# Fitting a nanobody to a charged strand surface with greasy gaps

Some protein surfaces offer a binder no single deep pocket, only a patchwork. The target here, a lipocalin-like domain-containing protein from Gammaproteobacteria, presents β-strands on which acids (Glu62, Glu94, Glu96), bases (Lys82, Lys86, Lys108, Arg112) and small polar residues (Ser60, Thr84) sit close to hydrophobic Val98, Val110, Phe125 and Leu127. A binder must satisfy the charges and also find the greasy spots between them.

Target: MSEKIDDFRFVHVSNTYSQNAEGQLVSQVNMKSETDMAVYGEVWSTLTFLQNYETPDAESGEVSFAGEAFHSDGTKTIGFQKGTWKKAGNHVWELEMVGKDSREGDLKTVSRISLETLIWEGSVFRL

The binder is a nanobody, numbered sequentially along the chain shown.

Starting nanobody: QVQLQESGGGLVQAGGSLRLSCAASGSISSINLMGWYRQAPGKQREFVAISVGSVTLYAGSVKGRFTISRDNAKNTVYLQMNSLEPEDTAVYYCNVVGSLEEYWGQGTQVTVSA

This is the structural model for those sequences.
């Protein structure tokens, strides 16, 4: 019943790690669209995971997204989302996020990411 | 497989309050995103409120009047609706996401009289 805007499949590019003021590990996972998305075109993005030092094996935590889409007509879209990750297998996580982008407005995404495949894939829904 | 049971709808005068509940059962260990949508007669279904982790998001038309909350021990999401207006009249649907699948309730009618 939710209106799907697009499906996506992103491939891994790189990771960057830091520690924030609260002492959490900040893992920035850079991903890009494997092929052009139907609505968004080519997307480059960062997933940011926050993990607590004291609980490295936690079953869930916070995740955020920031990215931009490059459309074939030369225009761009900027998007931000926040939500949660949950363990869903051996180094496989399910992500559920809400946010917005500058073209489609409010949206939610549901997805999974795997170290085994280095793929992040899922669906985007208009709110 | 997840089953959703909504309750708490009804008839209320403008300015009144209602609290909706949606209890999830079945294969519930993966549920994290929970939310409310509504559909008024002759209109498209619209998002009302979503809770995922520590994040909440509200439709502009309900900000400040509606509050989403959850009791994770009971796998239940609530929508506290205050300062109700006739324009809030709609069927309200519970929505949850678990293991990349969406689940929807059957809906509960809210009618706000002038």
């Amino acid at each position: 019943m939710s209106e799907k805007i697009d499906d996506f499949r992103f491939v891994h590019v790189s990771n960057t790690y830091s520690q924030n003021a609260e002492g959490q590990l900040v893992s920035q996972v850079n991903m890009k669209s494997e092929t052009d998305m139907a609505v968004y075109g080519e997307v480059w993005s960062t997933l940011t995971f926050l993990q607590n030092y004291e609980t490295p094996d936690a079953e869930s935590g916070e995740v955020s997204f920031a990215g931009e889409a490059f459309h074939s007509d030369g225009t761009k879209t900027i998007g931000f989302q926040k939500g949660t990750w949950k363990k869903a297998g051996n180094h496989v996580w399910e992500l559920e996020m809400v946010g917005k982008d500058s073209r489609e407005g409010d949206l939610k995404t549901v997805s999974r990411i795997s170290l085994e495949t280095l793929i992040w894939e899922g669906s985007v829904f208009r709110l | 497989q997840v089953q959703l049971q909504e309750s708490g709808g009804g008839l209320v005068q403008a300015g009144g309050s209602l609290r909706l509940s949606c209890a999830a059962s079945g294969s519930i260990s993966s549920i994290n995103l929970m939310g409310w949508y509504r559909q008024a007669p002759g209109k498209q279904r619209e998002f009302v409120a979503i809770s995922v982790g520590s994040v909440t998001l509200y439709a502009g038309s309900v900000k400040g009047r509606f509050t989403i909350s959850r009791d994770n021990a009971k796998n239940t999401v609530y929508l506290q609706m205050n300062s109700l207006e006739p324009e809030d009249t709609a069927v309200y649907y519970c929505n949850v996401v678990g293991s990349l699948e969406e689940y929807w309730g059957q809906g509960t009618q809210v009618t706000v009289s002038a």

In the starting model, CDR1 lies along Thr84, Lys86 and Glu96, CDR2 covers Val98 and its neighbours, and CDR3 reaches Val110 and Lys108. Structures and outcomes alike are computed; nobody has measured how tightly any of these designs binds. Each design is compared with the reference, the best one so far.

## CDR1 beside Glu96 and Lys86

The first design carries Leu33Ile, in CDR1. It ranks far worse, and the starting nanobody remains the reference. Leu33 touches Glu96 and forms a backbone hydrogen bond to it. Ile33 still touches Glu96, but the hydrogen bond is gone, and Val97 in CDR3 also loses its contact with Glu96. The two side chains are equal in size but branch at different points, which may be enough to shift the backbone here.

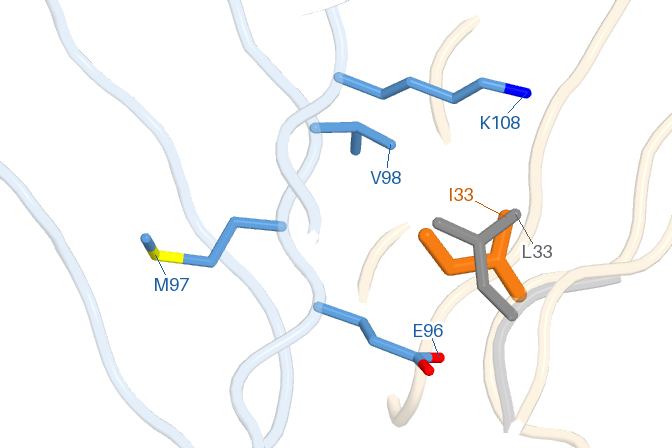
Close-up of Leu33Ile near target residues Glu96, Met97, Val98 and Lys108, with the old side chain in gray, the new one in orange and the target's residues in blue. Throughout, dashed lines are the polar contacts of just the one model drawn; the discussion ignores those that don't recur across predictions.

Next comes Ile31Val, also in CDR1. It scores level with the reference, which stays in place. Residue 31 forms a backbone hydrogen bond to the target's Lys86, and that bond survives the change. Valine is only slightly smaller than isoleucine and equally nonpolar, so little is probably lost or gained.

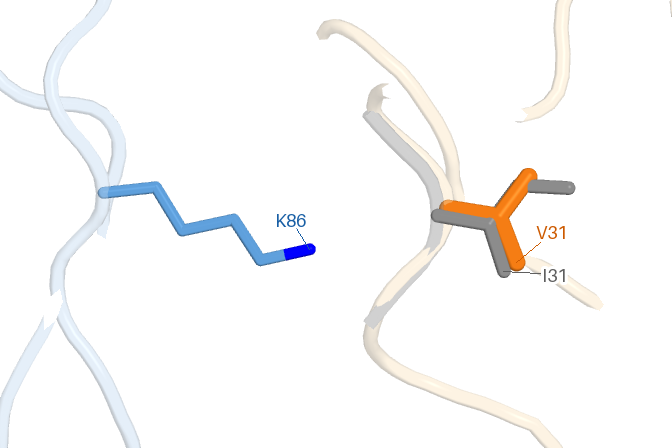
Close-up of Ile31Val beside target residue Lys86.

## The turn of CDR2

Gly53Ser places a side chain on a CDR2 glycine. The design scores far below the reference and is not carried forward. Gly53 makes only slight contact with Thr84, and with Ser53 the model no longer settles on a trustworthy placement, so there are no new contacts to interpret. Glycine is the smallest and most flexible residue, and this turn may depend on one of those properties.

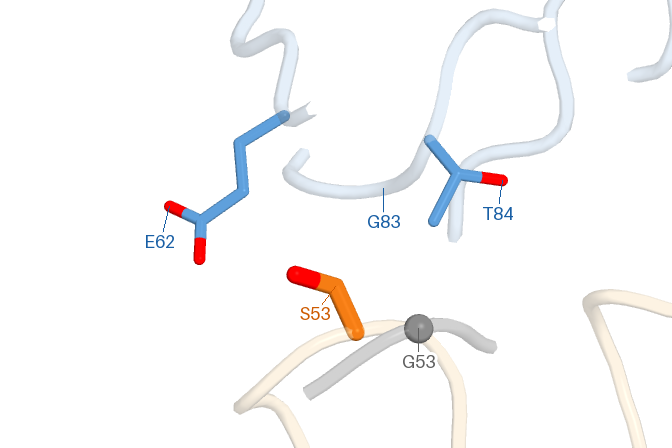
Close-up of Gly53Ser near target residues Glu62, Gly83 and Thr84.

## CDR1 and the residue behind it

The next design combines Leu33Ile + Met34Val. It is predicted to strengthen binding and becomes the new reference. Ile33 now keeps its backbone hydrogen bond to Glu96 and touches Val98 as well. Ile31 forms a backbone hydrogen bond to Thr84 and touches both Thr84 and Lys86, while Asn32 gives up its hydrogen bond and contact with Thr84. Residue 34 has no steady contact with the target before or after. Since Leu33Ile alone does badly, the pairing matters; perhaps the shorter Val34 makes room within the nanobody for Ile33. Met34Val has not been tested alone, so its own share is unknown.

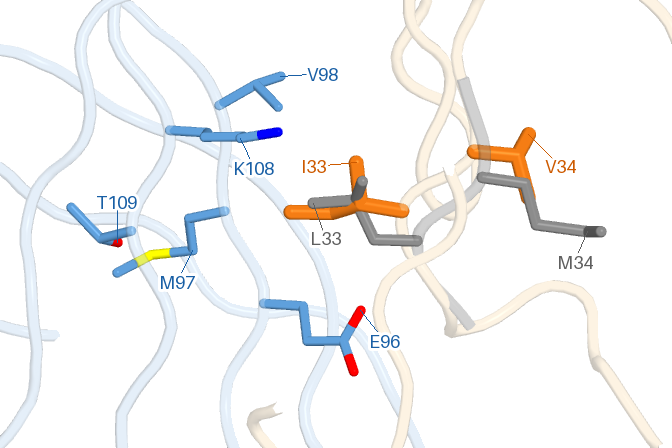
Close-up of Leu33Ile + Met34Val near target residues Glu96, Met97, Val98, Lys108 and Thr109.

## CDR3 over Val110

Val97Ile adds one carbon to a CDR3 side chain. It ranks far worse than the reference, which is retained. Val97 touches Glu96 and Val110 on the target. With Ile97 the predicted placement is unreliable, so the contacts cannot say why such a small, nonpolar change costs so much.

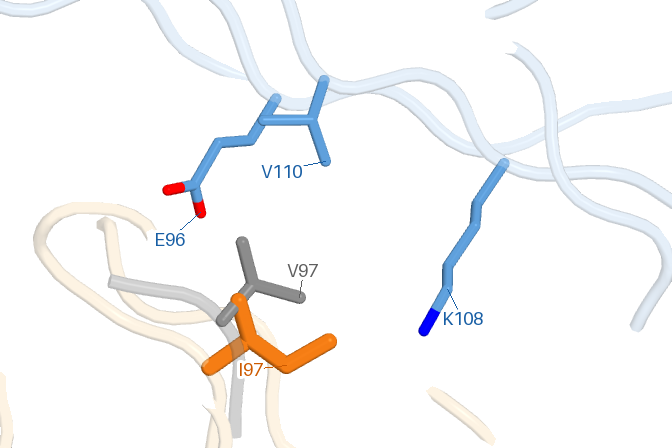
Close-up of Val97Ile near target residues Glu96, Lys108 and Val110.

## Residue 31 and its CDR2 neighbours

Ile31Tyr + Leu57Ile changes CDR1 and CDR2 together. The pair is predicted to weaken binding by a large margin, and the reference stands. In the reference, Ile31 touches Ser60, Thr84 and Lys86 and forms a backbone hydrogen bond to Thr84, while Leu57 touches Val98. Neither new residue has a dependable position in the model. Tyrosine is much bulkier than isoleucine and may not fit beside Thr84, but the two mutations cannot be separated here.

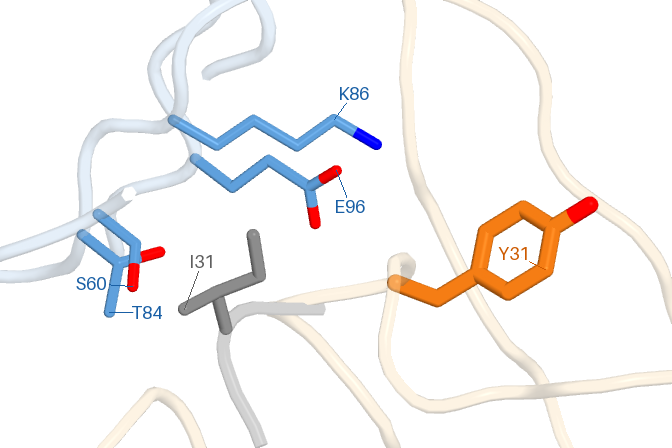
Close-up of Ile31Tyr, laid onto the earlier design's pose, near target residues Ser60, Thr84, Lys86 and Glu96.

Ile31Val + Val55Ala trims both loops instead. The result is about even, so the reference does not change. Val31 keeps the backbone hydrogen bond to Thr84 and its contact there, but leaves Ser60 and Lys86. Ala55 still touches Lys82 but no longer Val98. Leu57 gains contact with Gly99, whereas Asn32 loses a hydrogen bond to Glu96, Arg45 loses one to the backbone of Met1, and Val97 loses Val110. Several losses without a clear penalty suggest that some of these contacts contribute little, though the pair could also hide opposing effects.

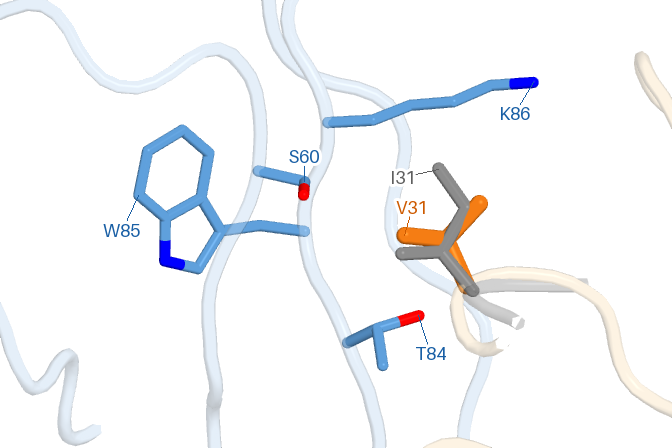
Close-up of Ile31Val near target residues Ser60, Thr84, Trp85 and Lys86.

Ile31Ala takes the trimming of residue 31 further, with no other mutation. It scores above the reference and replaces it. Ala31 keeps the backbone hydrogen bond to Thr84 and still touches Thr84 and Lys86; only the contact with Ser60 goes. The target is polar or charged at all three places, so a large greasy side chain probably earns little here, and a small one gives up little.

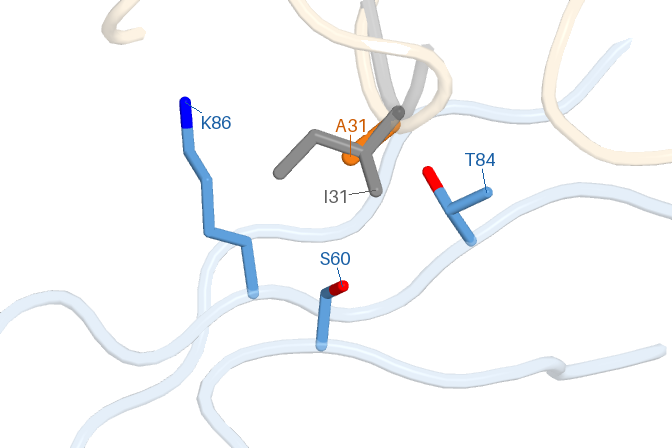
Close-up of Ile31Ala near target residues Ser60, Thr84 and Lys86.

## CDR3 between Lys108 and Phe125

Val97Phe puts an aromatic ring in the middle of CDR3. The design ranks better and becomes the reference. Val97 touches Glu96 and Val110; Phe97 leaves Glu96, keeps Val110, and adds Lys108 and Phe125. Glu102 also gains contact with Ser2. The likely benefit is that a broad, nonpolar ring trades an acidic neighbour for a hydrophobic and aromatic one. Size alone is not the rule, because the smaller step to isoleucine does poorly, albeit in an earlier reference.

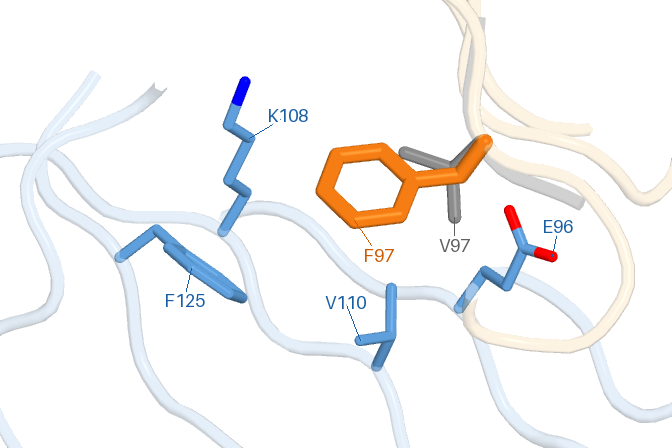
Close-up of Val97Phe near target residues Glu96, Lys108, Val110 and Phe125.

Beside it, Gly98Arg introduces a positive charge. This design and the reference are nearly indistinguishable, and the reference is kept. Gly98 only grazes Glu96, and so does Arg98. Opposite charges might be expected to attract, but no salt bridge appears in the model, which fits the flat result.

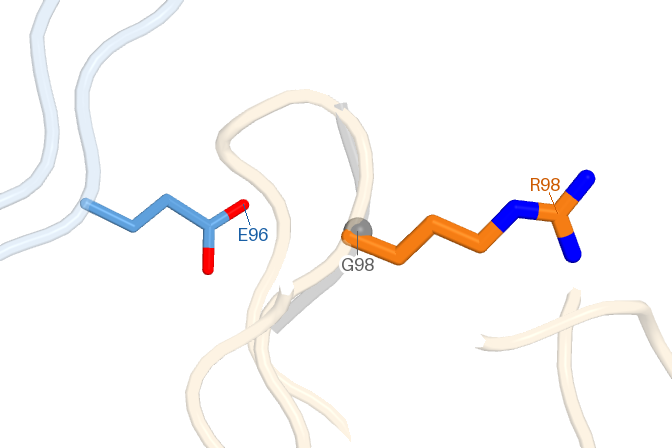
Close-up of Gly98Arg near target residue Glu96.

## The outer positions, 57 and 101

Leu57Lys swaps a greasy CDR2 side chain for a charged one. It matches the reference without displacing it. Leu57 touches Val98; Lys57 gives up that contact and instead forms a salt bridge with Asp106. A hydrophobic contact is exchanged for a charge pair, and the two probably come close to cancelling.

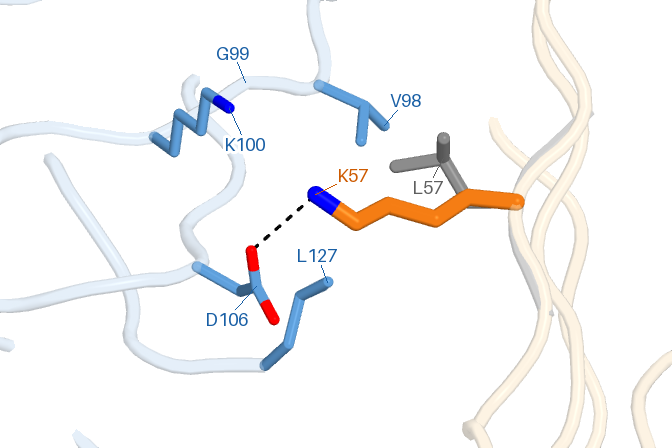
Close-up of Leu57Lys near target residues Val98, Gly99, Lys100, Asp106 and Leu127.

In CDR3, Glu101Lys reverses a charge. The design ranks worse, and the reference holds. Neither Glu101 nor Lys101 has a steady contact with the target, so the contacts do not explain the drop. One possibility is charge acting at longer range: neighbouring Glu102 pairs with the target's Lys108, and a positive residue beside it may be unwelcome.

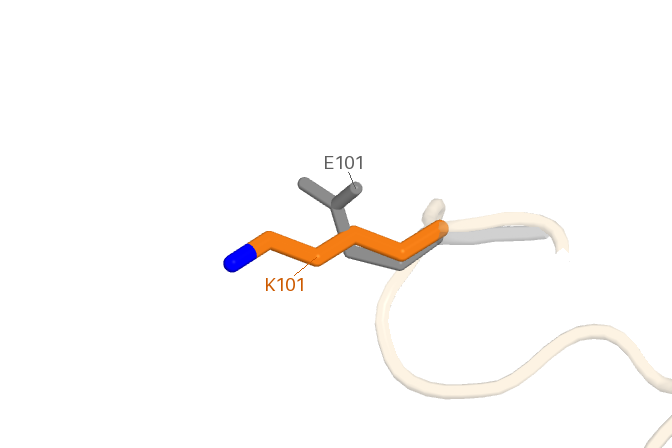
Close-up of Glu101Lys, with no target residue close enough to be drawn.

## CDR3 and CDR2 revisited

Phe97Leu keeps residue 97 hydrophobic but removes the ring. It falls far below the reference and is set aside. Leu97 still touches Lys108 and Val110 but loses Phe125. Elsewhere, Ser99 gains a hydrogen bond and contact with Glu94, while Leu100 loses Glu94 and Val110, and Val55 loses Val98. Greasiness alone therefore seems insufficient at 97; the aromatic ring appears to matter.

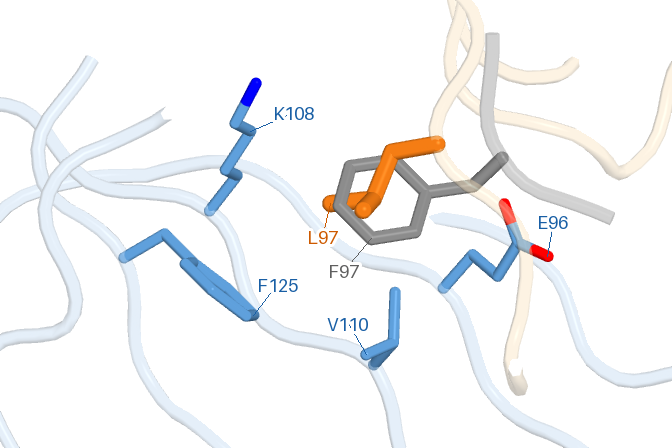
Close-up of Phe97Leu near target residues Glu96, Lys108, Val110 and Phe125.

Leu57Lys + Glu101Lys joins two mutations already seen singly. Together they are predicted to weaken binding, and the reference is unchanged. Lys57 again forms its salt bridge with Asp106 and now touches Leu127, Ile50 gains contact with Lys108, and Lys101 still has no steady target contact. Because Leu57Lys alone is neutral and Glu101Lys alone is harmful, the cost most likely comes from residue 101, and the added contacts do not make up for it.

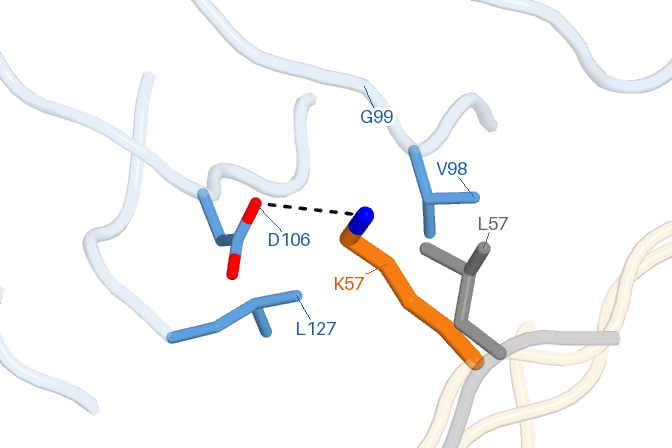
Close-up of Leu57Lys near target residues Val98, Gly99, Asp106 and Leu127.

Ser54Asp + Phe97Val alters CDR2 and CDR3 at once. The design ranks far worse, and the reference remains. Val97 returns to Glu96 and abandons Lys108, Val110 and Phe125. Asp54 brings a negative charge close to the target's Glu62, where Ser54 made only slight contact. Asn32 loses its hydrogen bond to Glu96, and Glu102 its contact with Ser2. Losing the ring probably accounts for part of the drop, as valine already ranks below phenylalanine at 97; repulsion between the two acids may add to it, but Ser54Asp has not been tested alone.

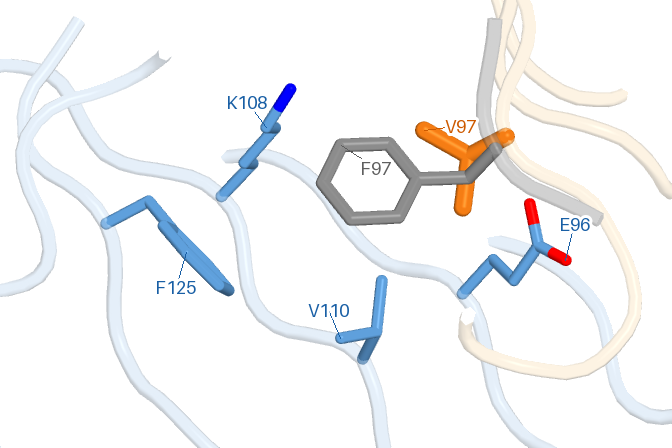
Close-up of Phe97Val near target residues Glu96, Lys108, Val110 and Phe125.

## The complete interface

The best design overall carries Ile31Ala + Leu33Ile + Met34Val + Val97Phe, and it ranks far better than the starting nanobody.

Final nanobody: QVQLQESGGGLVQAGGSLRLSCAASGSISSANIVGWYRQAPGKQREFVAISVGSVTLYAGSVKGRFTISRDNAKNTVYLQMNSLEPEDTAVYYCNVFGSLEEYWGQGTQVTVSA

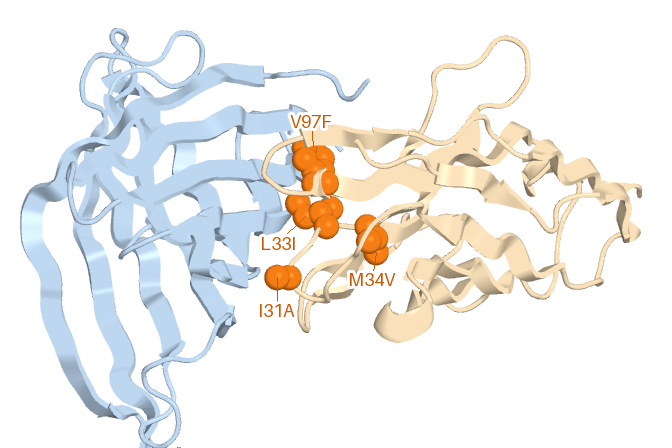
The whole final complex, with the target in pale blue, the binder in pale orange and the side chains that differ from the start as orange spheres.

## What this target wants from a binder

The predictions favor a small residue at 31, where the binder's backbone bonds to Thr84 and the surroundings are polar. Alanine does best, valine is roughly neutral, and tyrosine looks risky, though it was tested only alongside Leu57Ile. At 33, isoleucine over Glu96 and Val98 is favored only together with Val34.

Residue 97 wants an aromatic side chain that reaches Val110, Phe125 and Lys108. Phenylalanine is preferred over valine and leucine, and isoleucine also fared badly in an earlier reference. Nearby, Glu102 forms a salt bridge with Lys108 and Asn95 a hydrogen bond to it; neither was varied, so both are sensible to keep.

Position 57 accepts leucine over Val98 or lysine paired with Asp106. Arginine at 98 brings no clear gain. The predictions advise against serine at 53 and lysine at 101 and, less certainly, against an acid at 54, close to Glu62. The broader lesson is to put the aromatic ring where the target is greasy, stay small where it is polar, and match charges only where a partner is within reach.